Mutating an antibody Fv against a PadR-like protein

The target is a PadR-like family transcriptional regulator from Gimesia, or possibly one domain of it.

Target sequence (residues written without a prefix): MLPNLTHLQFFVLSVLLDGQKSGREVRDLLATKHGQKKTLAAFYQLMSRLEESGMVKGWYESKHVEGVTIKERRYEILGSGIKAVEVQESFYSNVSSELNFGGAT

Starting Fv (heavy chain H: and light chain L:, each numbered sequentially): VH: EVQLQQSGPELVKPGASVKVSCKASGYTFTKHYMYWVKQNHGESLEWIAYIKPAEGDAFYNQKFQGKATVTLDKSSSTAFMHLNSLTSEDSAVYYCARGKLALDFWGQGTLVTVSA VL: QAVVTQESALTTSPGETVTLTCRSSTGAITELHNVNWVQEKPDHLFSGLIGVTSYRAPGVPARFSGSLTGDKAVLTITGAQTEDEAIYFCALRYNSDIVFGGGTKLTVL

A model of the two together, with the target as the first chain:
Amino acid sequence: MLPNLTHLQFFVLSVLLDGQKSGREVRDLLATKHGQKKTLAAFYQLMSRLEESGMVKGWYESKHVEGVTIKERRYEILGSGIKAVEVQESFYSNVSSELNFGGAT
Amino acid sequence: EVQLQQSGPELVKPGASVKVSCKASGYTFTKHYMYWVKQNHGESLEWIAYIKPAEGDAFYNQKFQGKATVTLDKSSSTAFMHLNSLTSEDSAVYYCARGKLALDFWGQGTLVTVSA
Amino acid sequence: QAVVTQESALTTSPGETVTLTCRSSTGAITELHNVNWVQEKPDHLFSGLIGVTSYRAPGVPARFSGSLTGDKAVLTITGAQTEDEAIYFCALRYNSDIVFGGGTKLTVL
């Protein structure tokens, strides 16, 4: 049985269904598409919790940009994360169907 | 329909170079990583590299560093793999494959034969 | 250097459930290995079946499933069909590296 996701966890995992992303990419998407600006510390605590739960894998990657080495952390969704999203999506779909919000779309 | 169309077979001499192309169609090219794989005599598979089309960053198997260089052209939705300083050990079939959560679609393969 | 080991050959019959295994020389296979299963049919026809241990690629028949059992990764074909006769490779991620197994030739008689 997979754990229930917070809204923020659900969003992050859903974003990672599009493949691996840098922490910067995920954090920017939280800010622009979800309206959730997070400090670096709060963001990496969120991601650390997803890693500890086994839903996400994180690793460091070095880039060489204009003579400067930049370290970035990248993330990818794991199997349990995909399952957790599917379970949560099914729940949302069932609730929405029961409420019958006008039958459109 | 998703399709990865690779360039045709190559017959080259030792010491030469070859550039294999992989033209993608039927999907948004920047939404999937592109992987390159070597198949030795229809047997074992070895991963060579993958490239992130959105950023152009490439990641290599250490065994192929210095041997292979992967690049891409977003405007033509085409990925490339350049093999240099070819020897008979480089004779193989080379595949491109796209990946997001799985390596779901593969090119038809490009036979590279290195013969004196 | 990690070595990924698979059965060299397996034989099954139409309708049977068959299990293909994948082992790592480094120890137990976990979700962090991001296991992939790839099918090679005659004339170098490759397609991906499974990624991220258990994620079935779009269009792949539901009879194919991936899982972890004990220390091994497993591809299960529930109700094998004659068209499933192929070579099956697993691939494991070790940090940035990807290592393929030697492949299992599945015969369906």

All structures and binding effects here are computed rather than measured, and may be mistaken.

For binding to the target, is the H:G99L mutant an upgrade or a downgrade on the starting design? A large predicted upgrade, and it becomes the incumbent. The glycine in CDR-H3 has no lasting contact, whereas leucine grazes Q20 and H:H32 now packs against D18. These modest gains hardly explain the size of the effect, though leucine may also steady the loop.

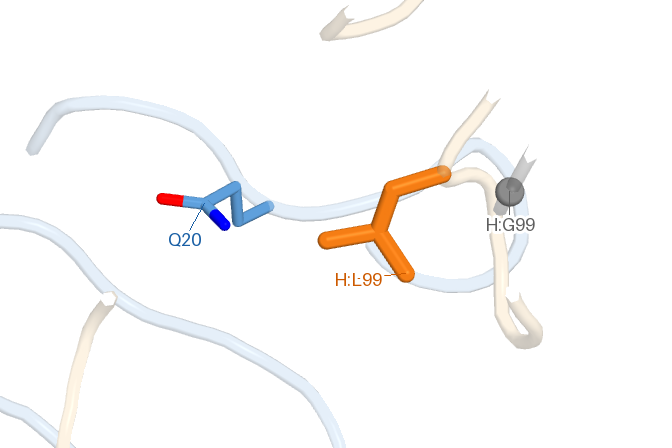
H:G99L beside Q20, with the old side chain gray, the new one orange and target residues blue. Only one of the repeated predictions is pictured each time, with dashes for its possible hydrogen bonds; the text follows the consensus of the predictions, so the two can differ.

What do H:L99F and L:S96G together do to binding? They are predicted to impair it, so the incumbent stays. Phenylalanine brushes D18 and G19 instead of Q20, while glycine in CDR-L3 lacks the hydroxyl that bonded to E61. H:K31 and H:H32 also let go of D18. New contacts from H:Y50 and H:F59 apparently fail to compensate, and either mutation could be responsible.

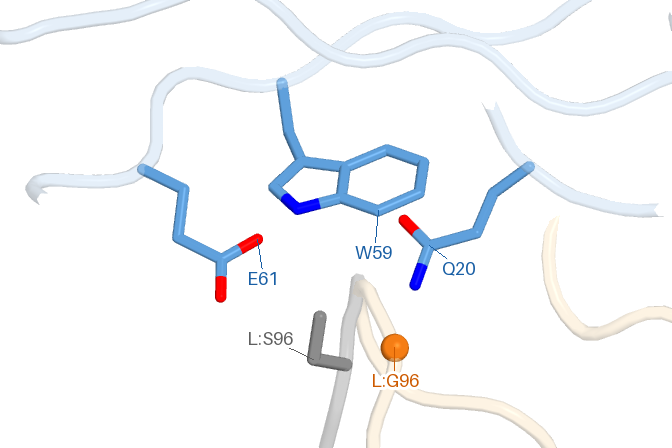
L:S96G with target residues Q20, W59 and E61.

What is the binding outcome of L:Y55K with L:R93N? A predicted reduction, and both are dropped. The lysine in CDR-L2 keeps tyrosine's contact with I82 and adds a salt bridge to E86. However, the short, neutral asparagine cannot replace arginine's salt bridge to E76, and L:S96 loses its hydrogen bond to E61. The CDR-L3 losses plausibly outweigh the gain, though neither mutation is tested alone.

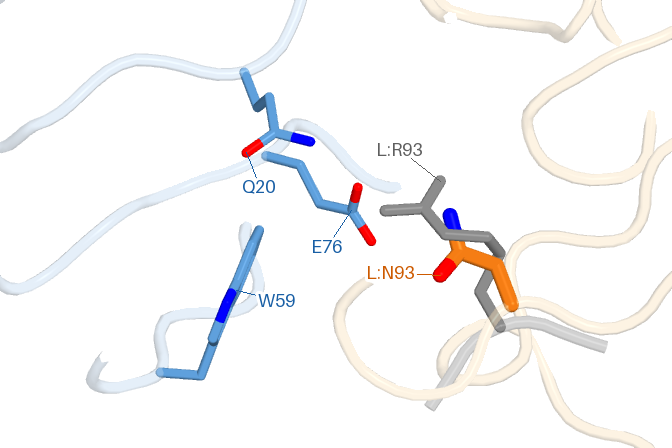
L:R93N with target residues Q20, W59 and E76.

Would H:K52D hurt the binder's grip? No, predicted binding holds about steady, and the incumbent remains. This CDR-H2 position trades a salt bridge with E25 for a like charge near it, and packing on D18 and I82 is lost elsewhere. Meanwhile H:E55 pairs with R24 and H:F59 packs against R74, which may balance the losses.

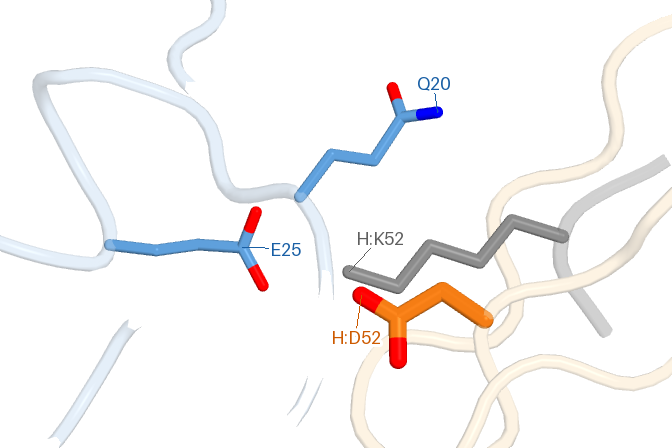
H:K52D with target residues Q20 and E25.

Is the mutant carrying H:L101I and L:E31Q an upgrade or a downgrade? A large computed downgrade, so it is discarded. Leucine in CDR-H3 rests against L17, but isoleucine, which branches nearer the backbone, meets I82 instead. Glutamine in CDR-L1 retains only a glancing contact with L78, where glutamate also brushed G79. Leaving L17 may matter, but with new hydrogen bonds to K83 and W59 elsewhere, the contacts do not fully explain the drop.

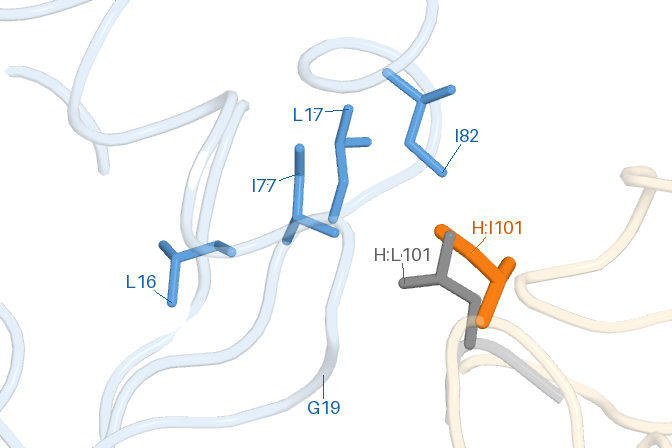
H:L101I with target residues L16, L17, G19, I77 and I82.

How do H:Y50L and H:E55I affect binding? They are predicted to impair it severely, and neither is kept. In the incumbent, H:Y50 hydrogen-bonds to E61, which leucine cannot do, and H:E55 sits near the like charges of E25 and E72. Removing that repulsion might seem helpful, but the mutant cannot be placed reliably on the target, so its contacts are unknown.

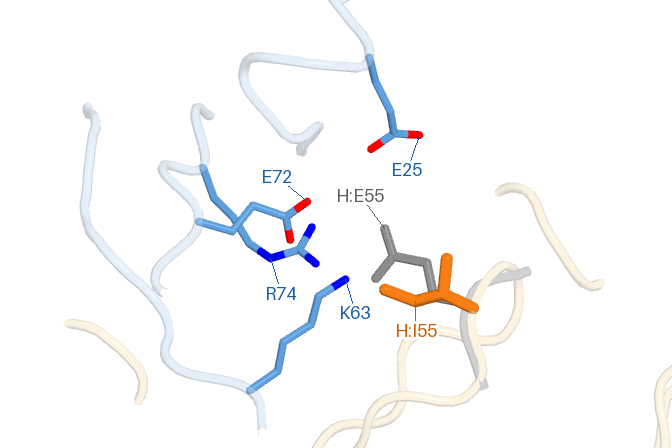
H:E55I, overlaid on the earlier design's pose, with E25, K63, E72 and R74.

What is the binding outcome of H:Y33V with H:K52Y? A predicted improvement, making this the new incumbent. Valine in CDR-H1 still packs against Q20 but gives up tyrosine's hydrogen bond to R74. The new H:Y52 abandons lysine's salt bridge with E25 to pack against and hydrogen-bond with both E61 and R74, while L:S96 gains a bond to W59. The smaller valine may make room for the incoming ring, so the credit belongs to the pair.

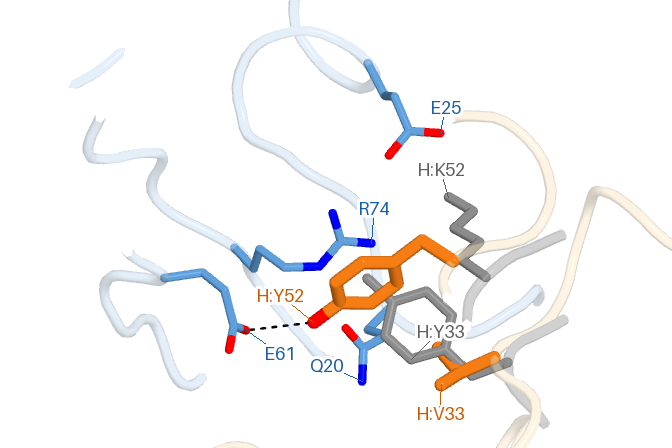
H:K52Y and H:Y33V with target residues Q20, E25, E61 and R74.

Would H:F59P with H:L101V hurt the grip? Yes, modelled binding weakens, and the incumbent stands. Phenylalanine in CDR-H2 lies against E61 and K63, whereas proline only skims E61, and H:Y50 and H:Y52 lose their packing there too. Valine keeps the L17 contact and adds I82. Poorer coverage of the strand bearing E61 is the likelier cause, though the mutations are not separated.

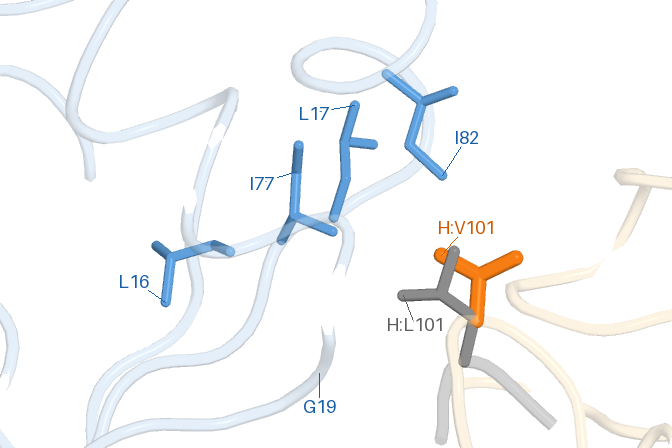
H:L101V with target residues L16, L17, G19, I77 and I82.

Is H:E55L alone an upgrade or a downgrade? A large predicted downgrade, and it is rejected. Leucine removes a negative charge near E25, yet the model finds no dependable way to seat the mutant. With no new contacts to inspect, the cause is unclear, but relieving a like charge is evidently no guarantee of a gain.

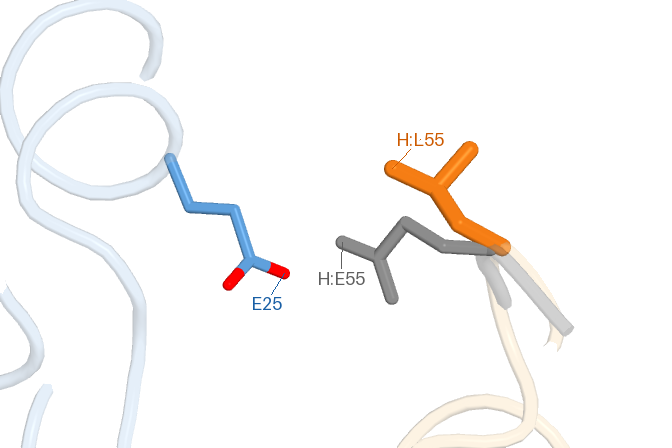
H:E55L, overlaid on the earlier design's pose, with E25.

What do H:Y52D and H:E55F do to binding? They are predicted to enhance it, and this mutant takes over as incumbent. Aspartate gives up tyrosine's E61 contacts but forms a salt bridge with R74, despite lying near E25. Phenylalanine replaces the acid at H:55 and packs against R24 and E25, whose long side chains offer a surface for a flat ring. H:Y50 gains contacts with Q20 and R74, and H:K31 trades its D18 salt bridge for a backbone hydrogen bond to K21. Aspartate at H:52 made little difference earlier, so its surroundings probably matter.

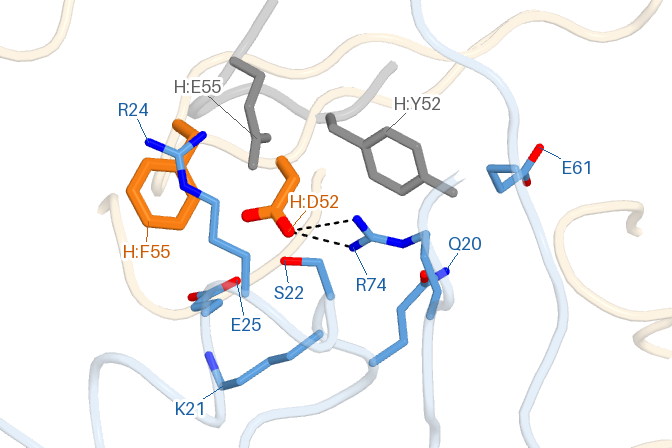
H:Y52D and H:E55F with target residues Q20, K21, S22, R24, E25, E61 and R74.

What is the binding outcome of L:N34D? No meaningful shift is predicted, so asparagine stays. This CDR-L1 residue exchanges a hydrogen bond to E76 for a like charge beside it, while H:F59 gains packing on E72. The chemistry looks unfavorable, but the bond may contribute little, or L:R93 may buffer the added charge.

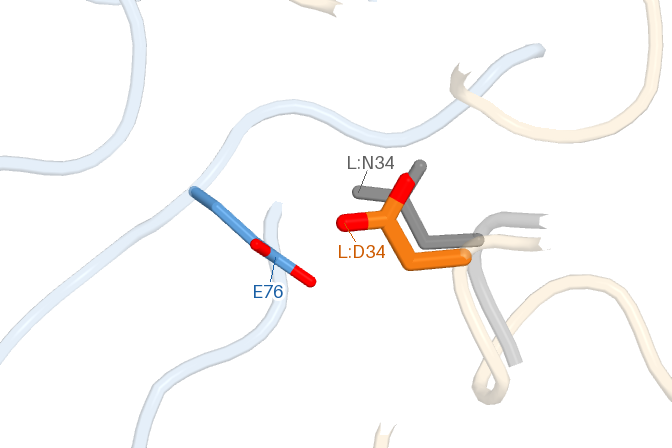
L:N34D with target residue E76.

Would H:F55K hurt the grip? No, binding is expected to hold steady, and the incumbent keeps its place. Lysine gives up the ring's packing on R24 and E25 but reaches D28 for a salt bridge. H:A54 loses contact with E25, and L:L32 with L78. The new charge pair seems roughly to repay the lost packing.

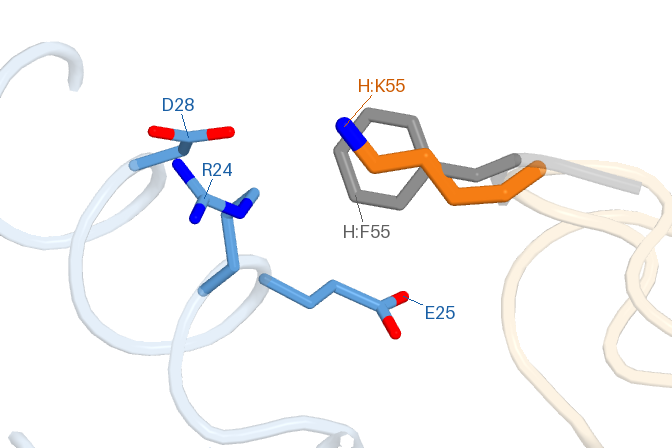
H:F55K with target residues R24, E25 and D28.

Is the mutant with H:D52W and H:F59H an upgrade or a downgrade? A large downgrade in the prediction, so neither goes forward. The mutations remove the aspartate paired with R74 and the phenylalanine covering E61, K63 and R74, and no trustworthy binding arrangement emerges. Tyrosine was accommodated at H:52, but the bulkier tryptophan may not fit, or the more polar histidine may pack poorly.

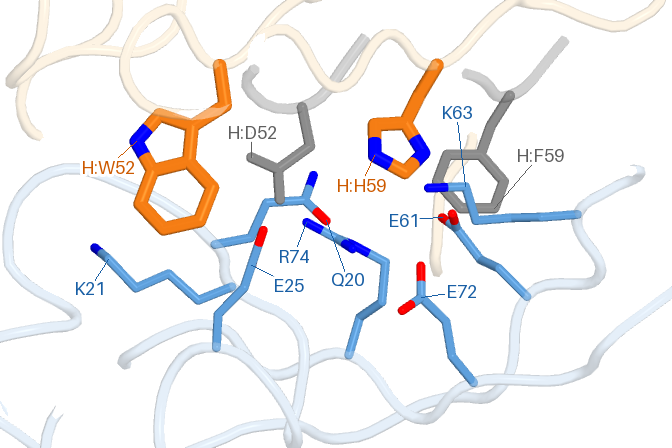
H:D52W and H:F59H with target residues Q20, K21, E25, E61, K63, E72 and R74.

How do H:V33N and H:F55E affect binding? They leave predicted binding about unchanged and are not adopted. Asparagine replaces valine's packing on Q20 with a hydrogen bond to its backbone. Glutamate leaves R24, still packs on E25, and gains a bond to S22 and a salt bridge with R74. Repulsion from E25 and E72, and lost packing by H:A54 and H:L99, may cancel those gains.

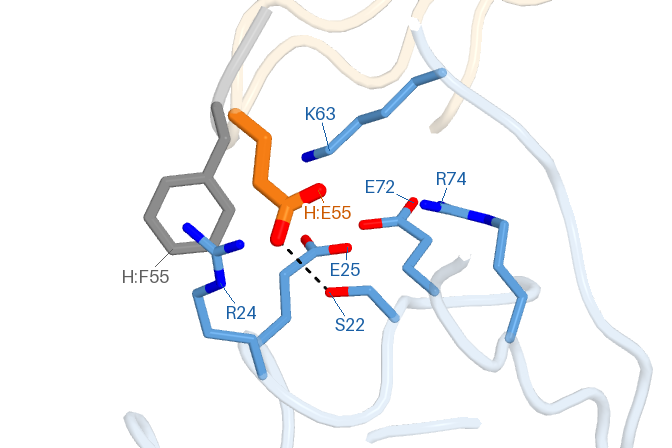
H:F55E with target residues S22, R24, E25, K63, E72 and R74.

What is the binding outcome of L:S96N? No meaningful computed shift, and serine is retained. Its hydrogen bonds to W59 and E61 give way to asparagine packing on E61. H:Y50 also loses its bond to R74, and L:N95 its packing on W59. These contacts appear individually less important than their chemistry suggests.

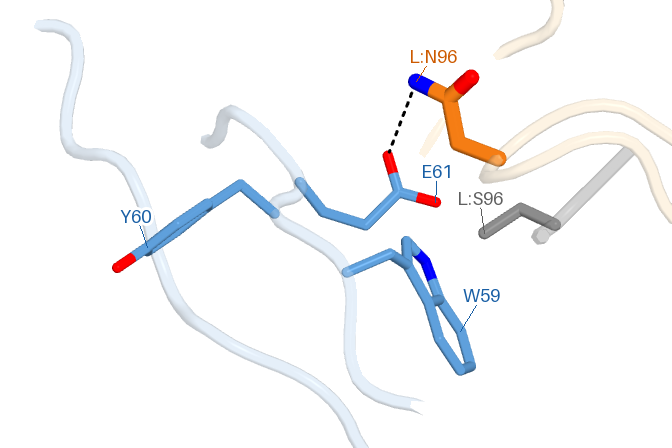
L:S96N with target residues W59, Y60 and E61.

Would H:K100V hurt the grip? No, modelled binding stays about level, and the incumbent is unchanged. Both lysine and valine pack against D18 from CDR-H3, so a positive charge seems unnecessary here. H:F59 loses contact with K63, and H:L99 with Q20, at little apparent cost.

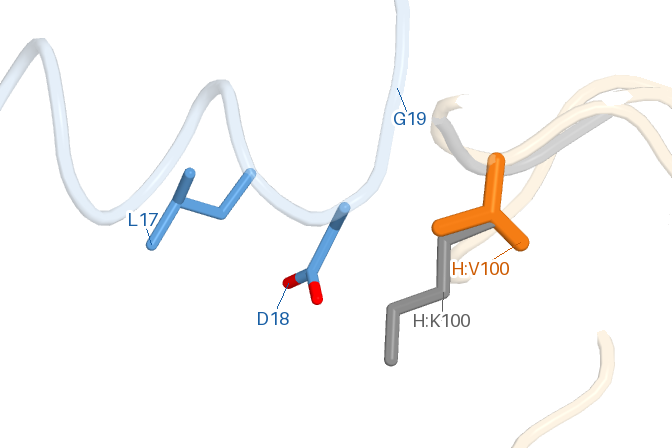
H:K100V with target residues L17, D18 and G19.

Is the mutant with H:Y50N and H:L101I an upgrade or a downgrade? A large predicted downgrade, and it is set aside. Tyrosine packs against Q20 and R74 and hydrogen-bonds to E61 and R74, while the shorter asparagine makes no lasting contact. CDR-H1 also loses its hydrogen bonds to K21 and D18 and its packing on Q20. Isoleucine keeps leucine's contacts with L17 and I82, which points toward the lost tyrosine, but H:L101I appeared in another steep decline and cannot be cleared.

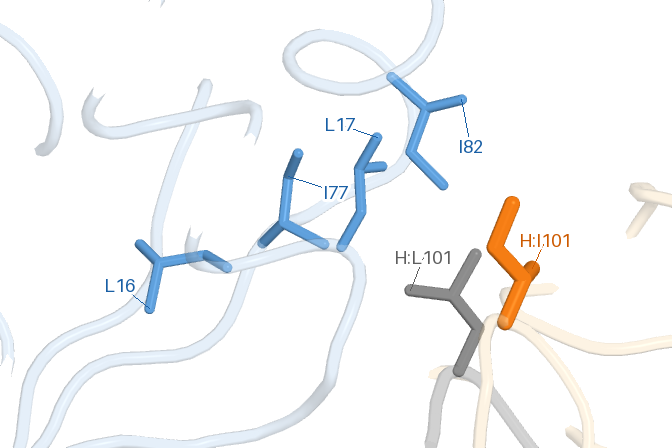
H:L101I with target residues L16, L17, I77 and I82.

The best design overall carries H:Y33V, H:K52D, H:E55F and H:G99L. It is predicted to bind far better than the start, with a confidently modelled interface.

Final Fv: VH: EVQLQQSGPELVKPGASVKVSCKASGYTFTKHVMYWVKQNHGESLEWIAYIDPAFGDAFYNQKFQGKATVTLDKSSSTAFMHLNSLTSEDSAVYYCARLKLALDFWGQGTLVTVSA VL: QAVVTQESALTTSPGETVTLTCRSSTGAITELHNVNWVQEKPDHLFSGLIGVTSYRAPGVPARFSGSLTGDKAVLTITGAQTEDEAIYFCALRYNSDIVFGGGTKLTVL

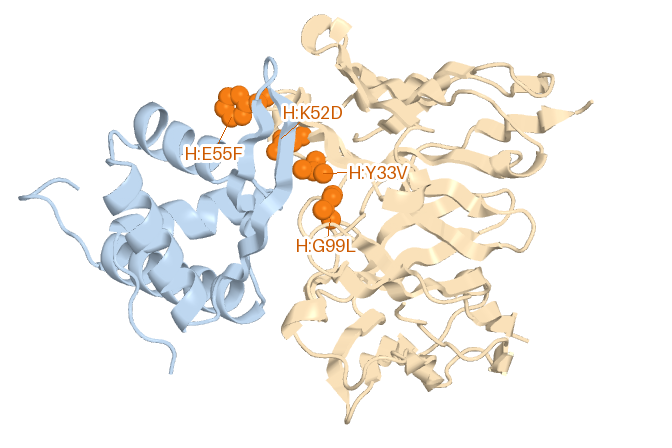
The final complex, with the target pale blue, the binder pale orange and side chains that differ from the start as orange spheres.

What does this target want from a binder? The predictions favor a heavy chain that covers Q20, E61 and R74: tyrosine at H:50 for packing and hydrogen bonds, phenylalanine at H:59 along the strand, and a compact residue at H:33. Aspartate at H:52 pairs with R74 and does best alongside phenylalanine at H:55, although lysine there, or glutamate together with H:N33, fares similarly. In CDR-H3 they favor leucine over glycine at H:99, the clearest single gain, and leucine at H:101 against the hydrophobic L17 and I82. The light chain contributes arginine at L:93 opposite E76, with L:V52 and L:Y55 against I82.

The predictions tolerate aspartate at L:34, asparagine at L:96 and valine at H:100. They argue against leucine at H:55, at least beside H:Y52. They also discourage replacing H:Y50, H:F59, H:L101 or L:R93, enlarging H:99 to phenylalanine or H:52 to tryptophan, and reducing L:96 to glycine, though each of those warnings rests on paired mutations.